The target was an AlpA family phage regulatory protein from Xanthomonadaceae.

Target sequence: MASEKIDLILKMPAVVTITSLSESSIRRGMRNGIFPACKKLGPRAIGWPESAIRAWVAGTAALSAPQGGPPSGSSS

Starting nanobody, numbered sequentially along the chain: QVQLQESGGGLVQAGGSLRLSCAASGRTESIHTMGWFRQAPGKEREFVAAIIRKSGYTYDADSVKGRFAISRDNAKNTVYLQMNSLKPEDTAVYYCAAQEFYDGPDELGATRYWGQGTQVTVSS

Predicted complex (target, then binder):
Amino acid sequence: MASEKIDLILKMPAVVTITSLSESSIRRGMRNGIFPACKKLGPRAIGWPESAIRAWVAGTAALSAPQGGPPSGSSS
Amino acid sequence: QVQLQESGGGLVQAGGSLRLSCAASGRTESIHTMGWFRQAPGKEREFVAAIIRKSGYTYDADSVKGRFAISRDNAKNTVYLQMNSLKPEDTAVYYCAAQEFYDGPDELGATRYWGQGTQVTVSS
């Protein structure tokens, strides 16, 4: 399969630097759904696509309060 | 608990420039990110640009890349949007947004605040 798009993968130290969040805050944020989920890169390695961090910074990850109704269900 | 006040909107001819300002007040210490969104009549609100307060890292939408620049003054809790080479399609209400991120021993949360919006109109 040919590569589709190349997206830089940021490891935990880079994400800490960019976001200024601690590792523990990032891990808690993922658990609570207020920070993007990481990808498993190997047995002991995790990372985030840079585009996911960009979306989180832009607030397009929709982590803010609901717009006055119950959350929409997930897609089928 | 956080109030945002935009300023700097107005009417400008195509090719012109404007600078928007957004000042945050209230309990600003947990503000993590500030930025700008816009909404044209009949369209959904769209992201324009954002800056992370502590690191200074910035993001902008492809539609404004190279024309708009976001900057900050942390001492004043203010962000600026310099808009250059304006086009009629940039006409919209521009909203300031602030993203709070707080982390305590067993508390973690994120809240977004919005300003009232400022009208930018670009005439041909």
């Amino acid at each position: 399969m040919a590569s589709e798009k190349i997206d830089l993968i940021l490891k935990m130290p880079a994400v800490v630097t960019i976001t200024s969040l601690s590792e523990s805050s990032i891990r808690r944020g993922m658990r609570n759904g207020i920070f993007p989920a990481c990808k498993k890169l190997g047995p002991r390695a995790i990372g985030w696509p840079e585009s996911a961090i960009r979306a989180w910074v832009a607030g397009t990850a929709a982590l803010s309060a609901p717009q006055g109704g119950p959350p929409s269900g997930s897609s089928s | 608990q956080v109030q945002l006040q935009e300023s700097g909107g107005g009417l400008v001819q195509a090719g012109g420039s404007l600078r928007l300002s957004c000042a945050a007040s209230g309990r600003t210490e947990s503000i993590h990110t500030m930025g700008w969104f816009r909404q044209a009549p009949g369209k959904e609100r769209e992201f324009v640009a954002a800056i992370i307060r502590k690191s200074g890292y910035t993001y902008d939408a492809d539609s404004v890349k190279g024309r708009f620049a976001i900057s900050r003054d942390n001492a004043k809790n203010t962000v600026y949007l310099q808009m250059n080479s304006l086009k009629p399609e940039d006409t919209a209400v521009y909203y300031c947004a602030a993203q709070e991120f707080y982390d305590g021993p067993d508390e973690l949360g994120a809240t977004r605040y919005w300003g009232q919006g400022t009208q930018v109109t670009v005439s041909s």

Every structure and binding outcome here was predicted by computation rather than measured.

The first trial changed the binder's histidine 32 to tyrosine, tyrosine 59 to arginine and arginine 112 to serine. On the target, His32 had hydrogen-bonded to the Thr19 backbone and rested on Trp56, Tyr59 had covered Arg54 and Val57, and Arg112 had bonded to the Gly59 backbone. The result was a predicted loss. No reliable pose emerged, though placing an arginine beside the target's Arg54 may have been unfavorable.

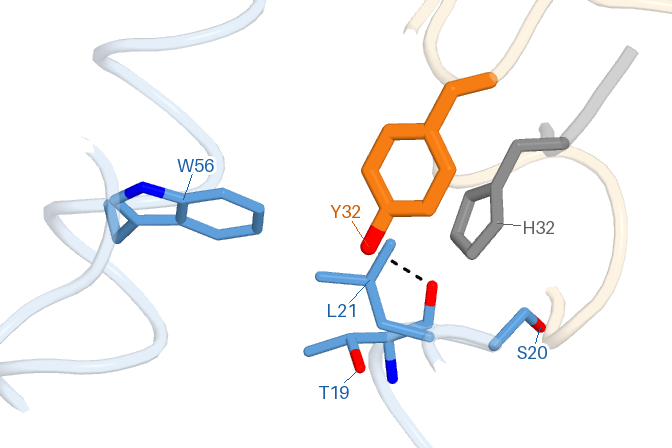
Histidine 32 to tyrosine is shown near target Thr19, Ser20, Leu21 and Trp56, with the old side chain gray, the new one orange and target residues blue. Here and below, any dashes link polar atoms that lie close in one sampled model; only those that persist from model to model count as bonds in the text.

Trial 2 combined alanine 50 to valine, serine 55 to valine and aspartate 103 to serine, all in the binder. Ala50 had grazed target Val57 and Ser55 had hydrogen-bonded to the backbone of target Ile18, while Asp103 had bonded to target Ser25 and formed a salt bridge with Arg28. This too gave a predicted loss. The complex was uncertain, but valine cannot replace a hydroxyl's hydrogen bond, nor serine a negative charge.

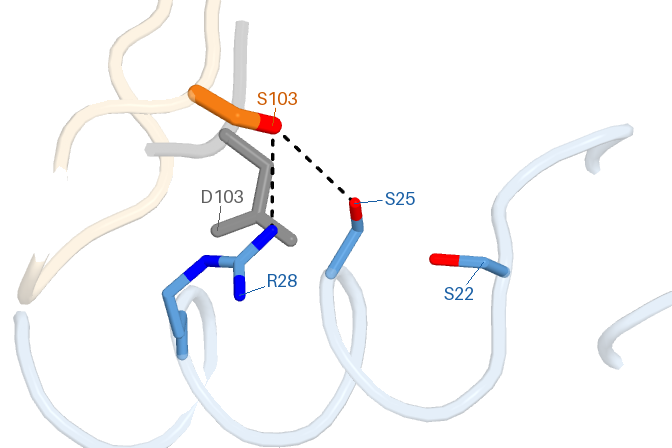
Aspartate 103 to serine is shown with target Ser22, Ser25 and Arg28.

In trial 3, the substitutions were phenylalanine 101 to leucine, glycine 109 to valine and arginine 112 to tyrosine, all in CDR3. On the target, Phe101 had sat against Leu21, Ile34 and Trp56, Gly109 had brushed Ile34, and Arg112 had bonded to Gly59. The prediction was essentially unchanged, and the starting design remained the running best. Leu101 kept only target Trp56, Val109 made no lasting contact, and Tyr112 lay on target Thr60 and Ser64, so new packing may have offset what was surrendered.

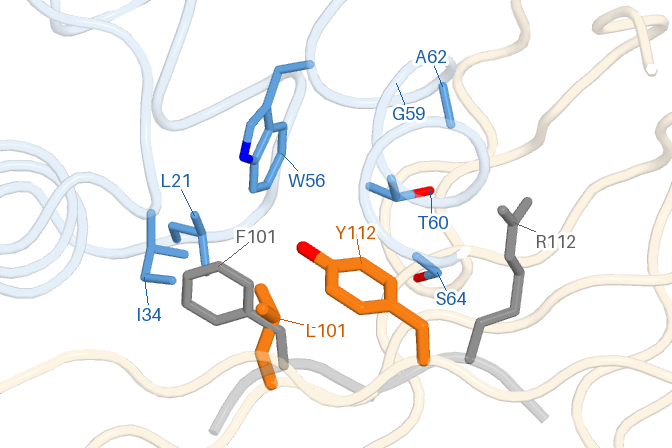
Arginine 112 to tyrosine and phenylalanine 101 to leucine appear with target residues including Trp56, Thr60 and Ser64.

Trial 4 changed alanine 50 to tyrosine, tyrosine 57 to valine and aspartate 106 to tryptophan. Ala50 and Asp106 had only skimmed target Val57 and Arg28, respectively, whereas Tyr57 had leaned on target Ile18 and hydrogen-bonded to Glu50. A predicted loss followed, without a dependable pose. Crowding by the larger rings and removal of the Tyr57 contacts were both plausible causes.

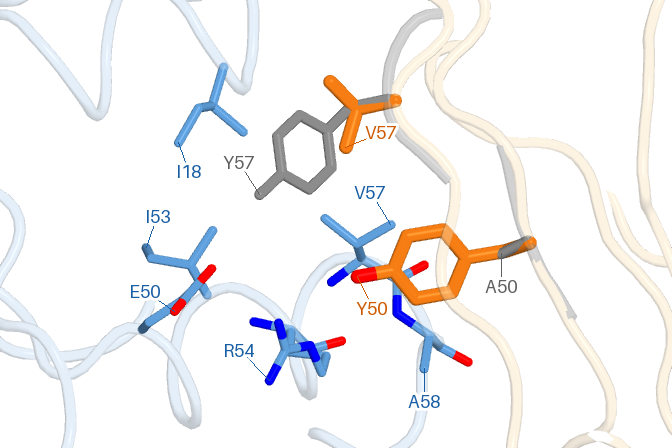
Alanine 50 to tyrosine and tyrosine 57 to valine are overlaid on the earlier pose, near target Ile18, Glu50 and Val57.

Next came threonine 33 to methionine, lysine 54 to tyrosine and arginine 112 to threonine. The old side chains had, in that order, brushed the target's Val57, rested on its Ser20 and bonded to its Gly59 backbone. Trial 5 produced a predicted loss. The binder could not be placed with confidence, leaving the cause unresolved.

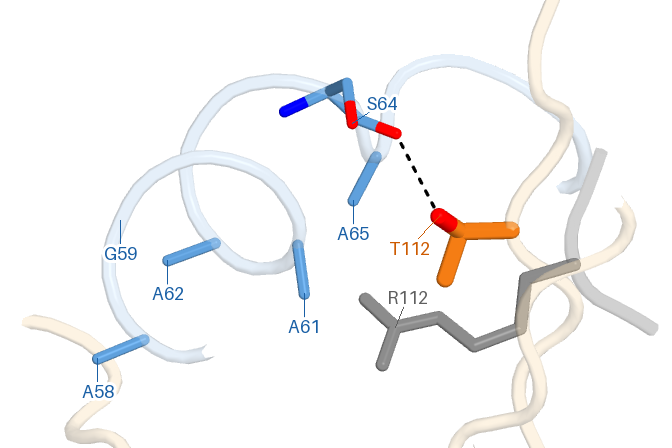
Arginine 112 to threonine is drawn near target Gly59, Ala62 and Ser64.

Trial 6 paired glutamine 99 to arginine with leucine 108 to alanine in CDR3. Gln99 had made no consistent contact, while Leu108 had covered target Arg28, Gly29 and Ile34. The pair brought a predicted gain and became the running best. In a shifted pose, Arg99 lay against target Trp56 and hydrogen-bonded to its backbone, Ala108 touched target Asn32, and binder Phe101 reached target Phe35. Arginine's long, flat-ended side chain suits such a combination of packing and bonding, though its effect was not isolated.

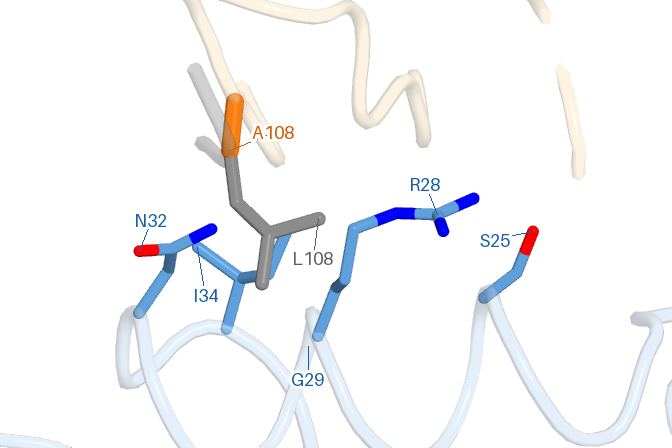
Leucine 108 to alanine is shown with target Ser25, Arg28, Gly29, Asn32 and Ile34.

On that background, trial 7 introduced isoleucine 52 to leucine, tyrosine 57 to phenylalanine and aspartate 103 to glutamate. On the target, Ile52 had nestled against Ile18, Thr19 and Val57, Tyr57 had touched Ile18, and Asp103 had engaged Ser25 and Arg28. The predicted loss was large, and no credible pose remained. All the substitutions were conservative, suggesting that exact shape or reach mattered at one or more of these positions.

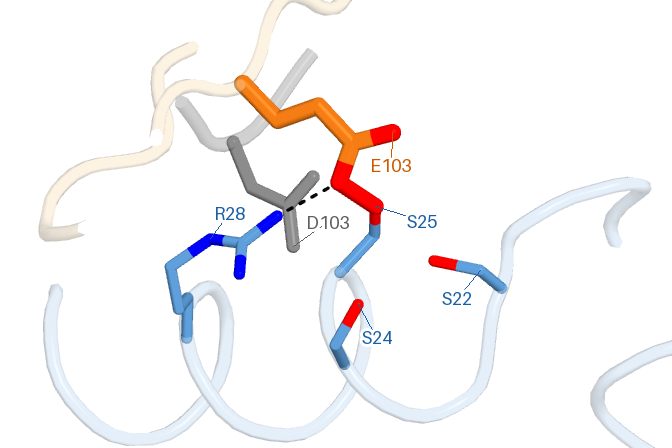
Aspartate 103 to glutamate appears beside target Ser22, Ser24, Ser25 and Arg28.

Trial 8 combined isoleucine 52 to leucine with tyrosine 59 to aspartate and arginine 99 to histidine. Ile52 had occupied the target's Ile18, Thr19 and Val57 patch, Tyr59 had covered its Arg54 and Val57, and Arg99 had held its Trp56. Again there was a large predicted loss. With no trustworthy pose the causes could not be separated, but histidine probably lacked the reach of arginine.

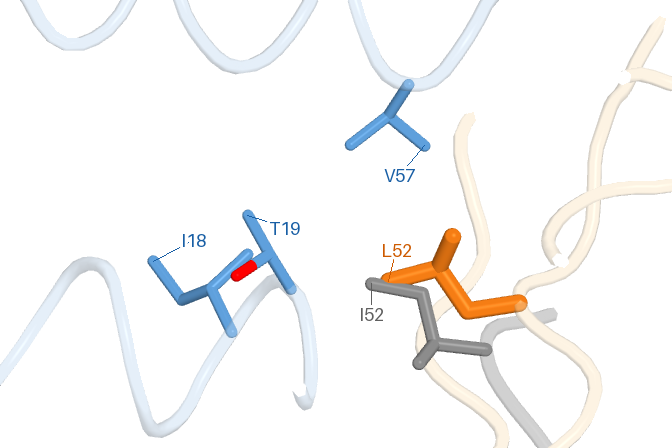
Isoleucine 52 to leucine is shown against target Ile18, Thr19 and Val57.

Trial 9 changed isoleucine 52 to methionine and tyrosine 59 to tryptophan, two CDR2 positions that had flanked target Val57. These also led to a large predicted loss, with the binder's placement uncertain. Both replacements could offer hydrophobic surface, so poor fit seemed the likelier problem.

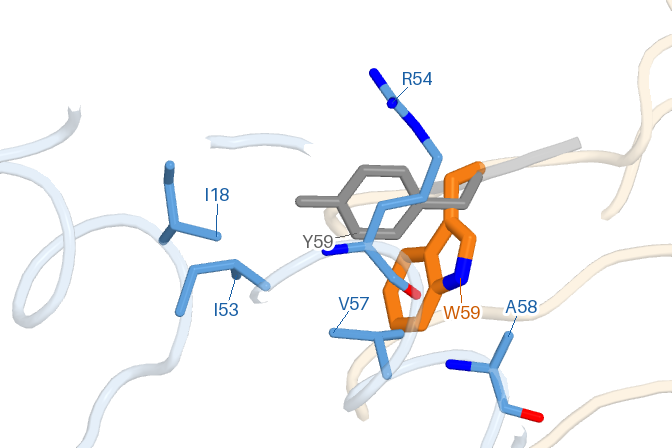
Tyrosine 59 to tryptophan is overlaid on the earlier pose, near target Arg54, Val57 and Ala58.

In trial 10, the substitutions were histidine 32 to asparagine, phenylalanine 101 to leucine and alanine 108 to isoleucine. On the target, His32 had bonded to Thr19 and touched Leu21 and Trp56; Phe101 had contacted Leu21, Ile34, Phe35 and Trp56; and Ala108 had touched Asn32. A predicted gain made this the running best. The binder's Asn32 preserved the backbone bond to target Thr19, and Leu101 retained target Leu21 and Trp56. Ile108 reached target Ser25 and Arg28, while its backbone bonded to the target's Asn32. Better coverage of that helix may have outweighed the lost aromatic packing.

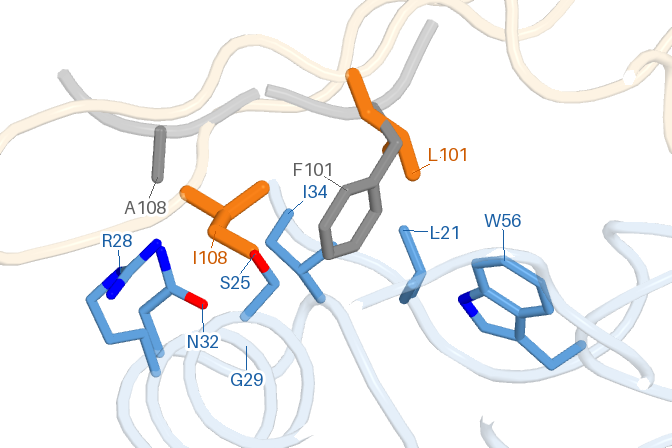
Phenylalanine 101 to leucine and alanine 108 to isoleucine appear with target residues including Leu21, Ser25, Arg28 and Trp56.

Trial 11 changed tyrosine 59 to leucine and alanine 110 to glutamate. Tyr59 had by then rested on target Arg54 and Ala58, and Ala110 on target Ile34. Both substitutions were carried forward after a predicted gain. Leu59 added target Val57 to its contacts, suggesting that a compact hydrophobic side chain fitted this helix face well. Glu110 stayed on target Ile34 without forming a salt bridge, so its contribution was unclear.

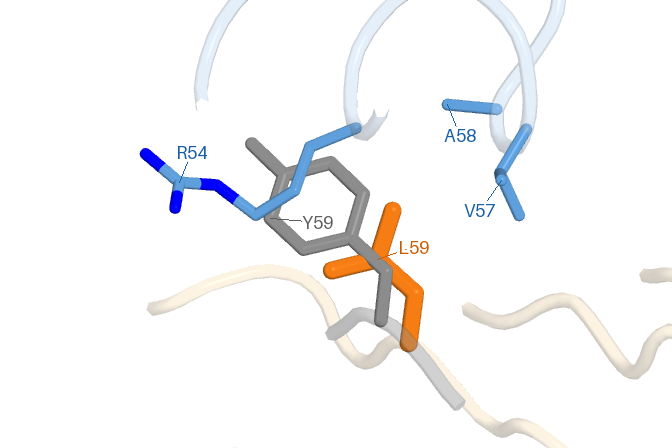
Tyrosine 59 to leucine is shown with target Arg54, Val57 and Ala58.

Glycine 109 to threonine, threonine 111 to leucine and arginine 112 to phenylalanine made up trial 12. Neither Gly109 nor Thr111 had held a stable contact, and Arg112 had only grazed target Gly59. The prediction stayed about level, and the running best stood. Phe112 settled on target Ala62, and binder Arg45 and Trp114 met target Leu63, but Thr109 and Leu111 made little or no contact. Binder Ile108 lost target Gly29, perhaps cancelling any benefit.

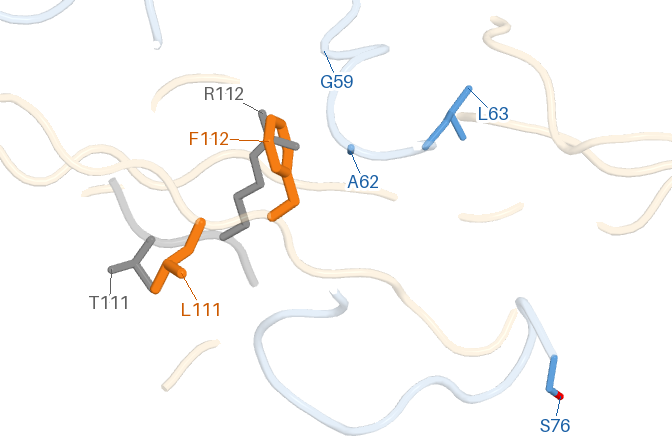
Arginine 112 to phenylalanine and threonine 111 to leucine are drawn near target Gly59, Ala62 and Leu63.

Trial 13 changed isoleucine 52 to phenylalanine, tyrosine 57 to phenylalanine and arginine 99 to tyrosine. On the target, Ile52 had touched Thr19 and Val57, Tyr57 had touched Ile18 and Val57, and Arg99 had bonded to Trp56. The outcome was a large predicted loss. Phe52 actually reached further, to target Ile18, Ile53 and Trp56, but the pose moved. Phe57 kept only target Ile18, Tyr99 lay on target Trp56 without the hydrogen bond, and backbone bonds to target Ser20 and Arg31 disappeared. The bulkier ring at 52 may have pushed the binder out of register.

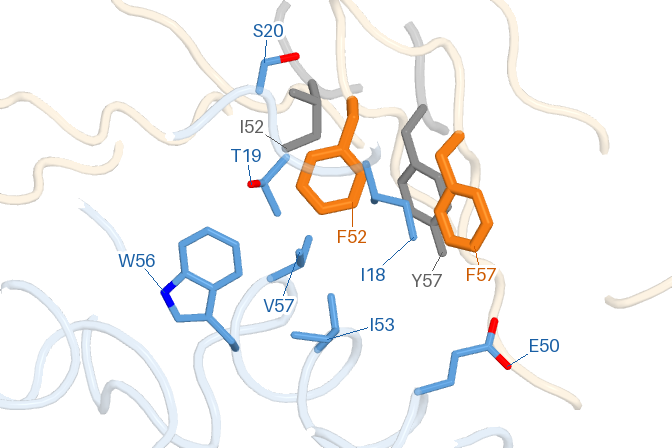
Isoleucine 52 and tyrosine 57, each changed to phenylalanine, appear with target residues including Ile18, Thr19, Trp56 and Val57.

Trial 14 combined glycine 104 to alanine, isoleucine 108 to leucine and arginine 112 to phenylalanine. Gly104 had bonded through its backbone to target Arg28; Ile108 had contacted target Gly29, Asn32 and Ile34; and Arg112 had skimmed target Gly59. This yielded a predicted gain and a new running best. Ala104 gave up the bond, but Leu108 kept its predecessor's contacts and added target Ser25 and Arg28. Phe112 met target Ala62, and binder Trp114 met target Leu63. Since Phe112 had come with no net change in trial 12, leucine's broader fit was a plausible contributor.

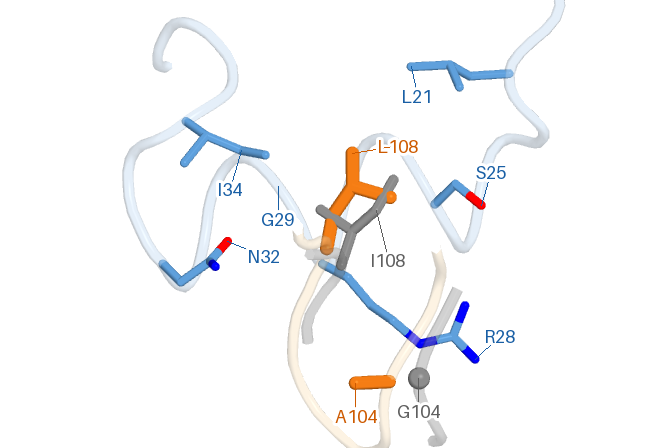
Isoleucine 108 to leucine and glycine 104 to alanine are shown with target residues including Ser25, Arg28, Gly29 and Ile34.

In trial 15, the substitutions were leucine 59 to serine, aspartate 103 to lysine and leucine 108 to phenylalanine. On the target, Leu59 had covered Arg54, Val57 and Ala58; Asp103 had bonded to Ser25 and Arg28; and Leu108 had spanned Ser25, Arg28, Gly29, Asn32 and Ile34. Together they gave a predicted loss. Ser59 bonded to the target's Arg54 backbone but left its Ala58, and Phe108 added target Leu21 while binder Glu107 lost target Asn32. Lys103 merely brushed target Arg28, making the exchange of a salt bridge for like charges a likely cost.

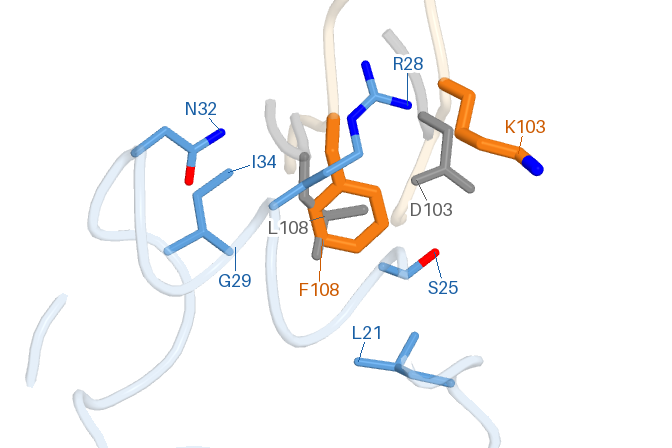
Leucine 108 to phenylalanine and aspartate 103 to lysine appear with target residues including Leu21, Ser25 and Arg28.

Trial 16 changed leucine 59 to aspartate, leucine 108 to valine and glycine 109 to glutamine. The leucines had held the contacts just described, and Gly109 had grazed target Ile34. A predicted loss left the running best in place. Val108 and Gln109 kept their predecessors' partners, but Asp59 touched only target Arg54, without a salt bridge. Losing hydrophobic cover over target Val57 and Ala58 was the most apparent explanation.

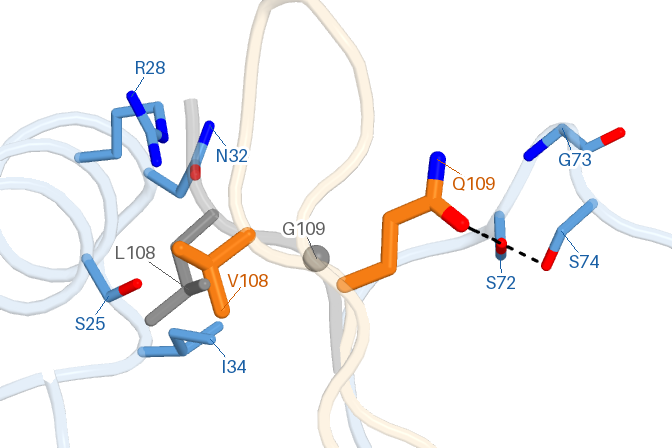
Leucine 108 to valine and glycine 109 to glutamine are drawn with target residues including Ser25, Arg28, Asn32 and Ile34.

The best design overall came from trial 14: QVQLQESGGGLVQAGGSLRLSCAASGRTESINTMGWFRQAPGKEREFVAAIIRKSGYTLDADSVKGRFAISRDNAKNTVYLQMNSLKPEDTAVYYCAARELYDAPDELGETFYWGQGTQVTVSS

It differed from the start by binder Asn32, Leu59, Arg99, Leu101, Ala104, Glu110 and Phe112, with position 108 back at leucine. Together these gave a large predicted gain, although the modelled interface was only moderately confident.

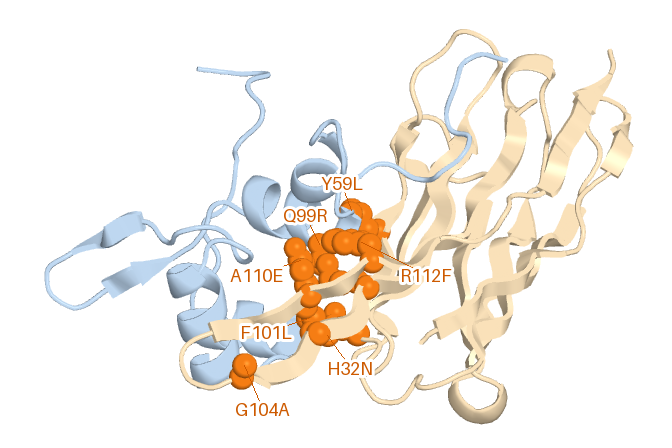
The whole final complex is shown with the target pale blue, the binder pale orange and side chains that differ from the start as orange spheres.

Because substitutions always came in groups, the preferences at single positions remained inferences. The predictions favored closely fitted hydrophobic side chains: binder Ile52, Tyr57 and Leu59 around target Ile18, Val57 and Ala58, Leu101 on target Leu21 and Trp56, and Leu108 between target Ser25 and Ile34. Binder Phe112 and Trp114 extended that packing to target Ala62 and Leu63. The favored polar anchors were Arg99 on the target's Trp56 backbone, Asp103 on its Ser25 and Arg28, and the binder's Asn32 and Ser55 on the target backbone from Ile18 to Ser20. The predictions argued against replacing binder Ile52, Tyr57, Arg99 or Asp103, enlarging Ala50, or putting a charged, small polar or oversized side chain at 59, since every variant that did so came with a predicted loss.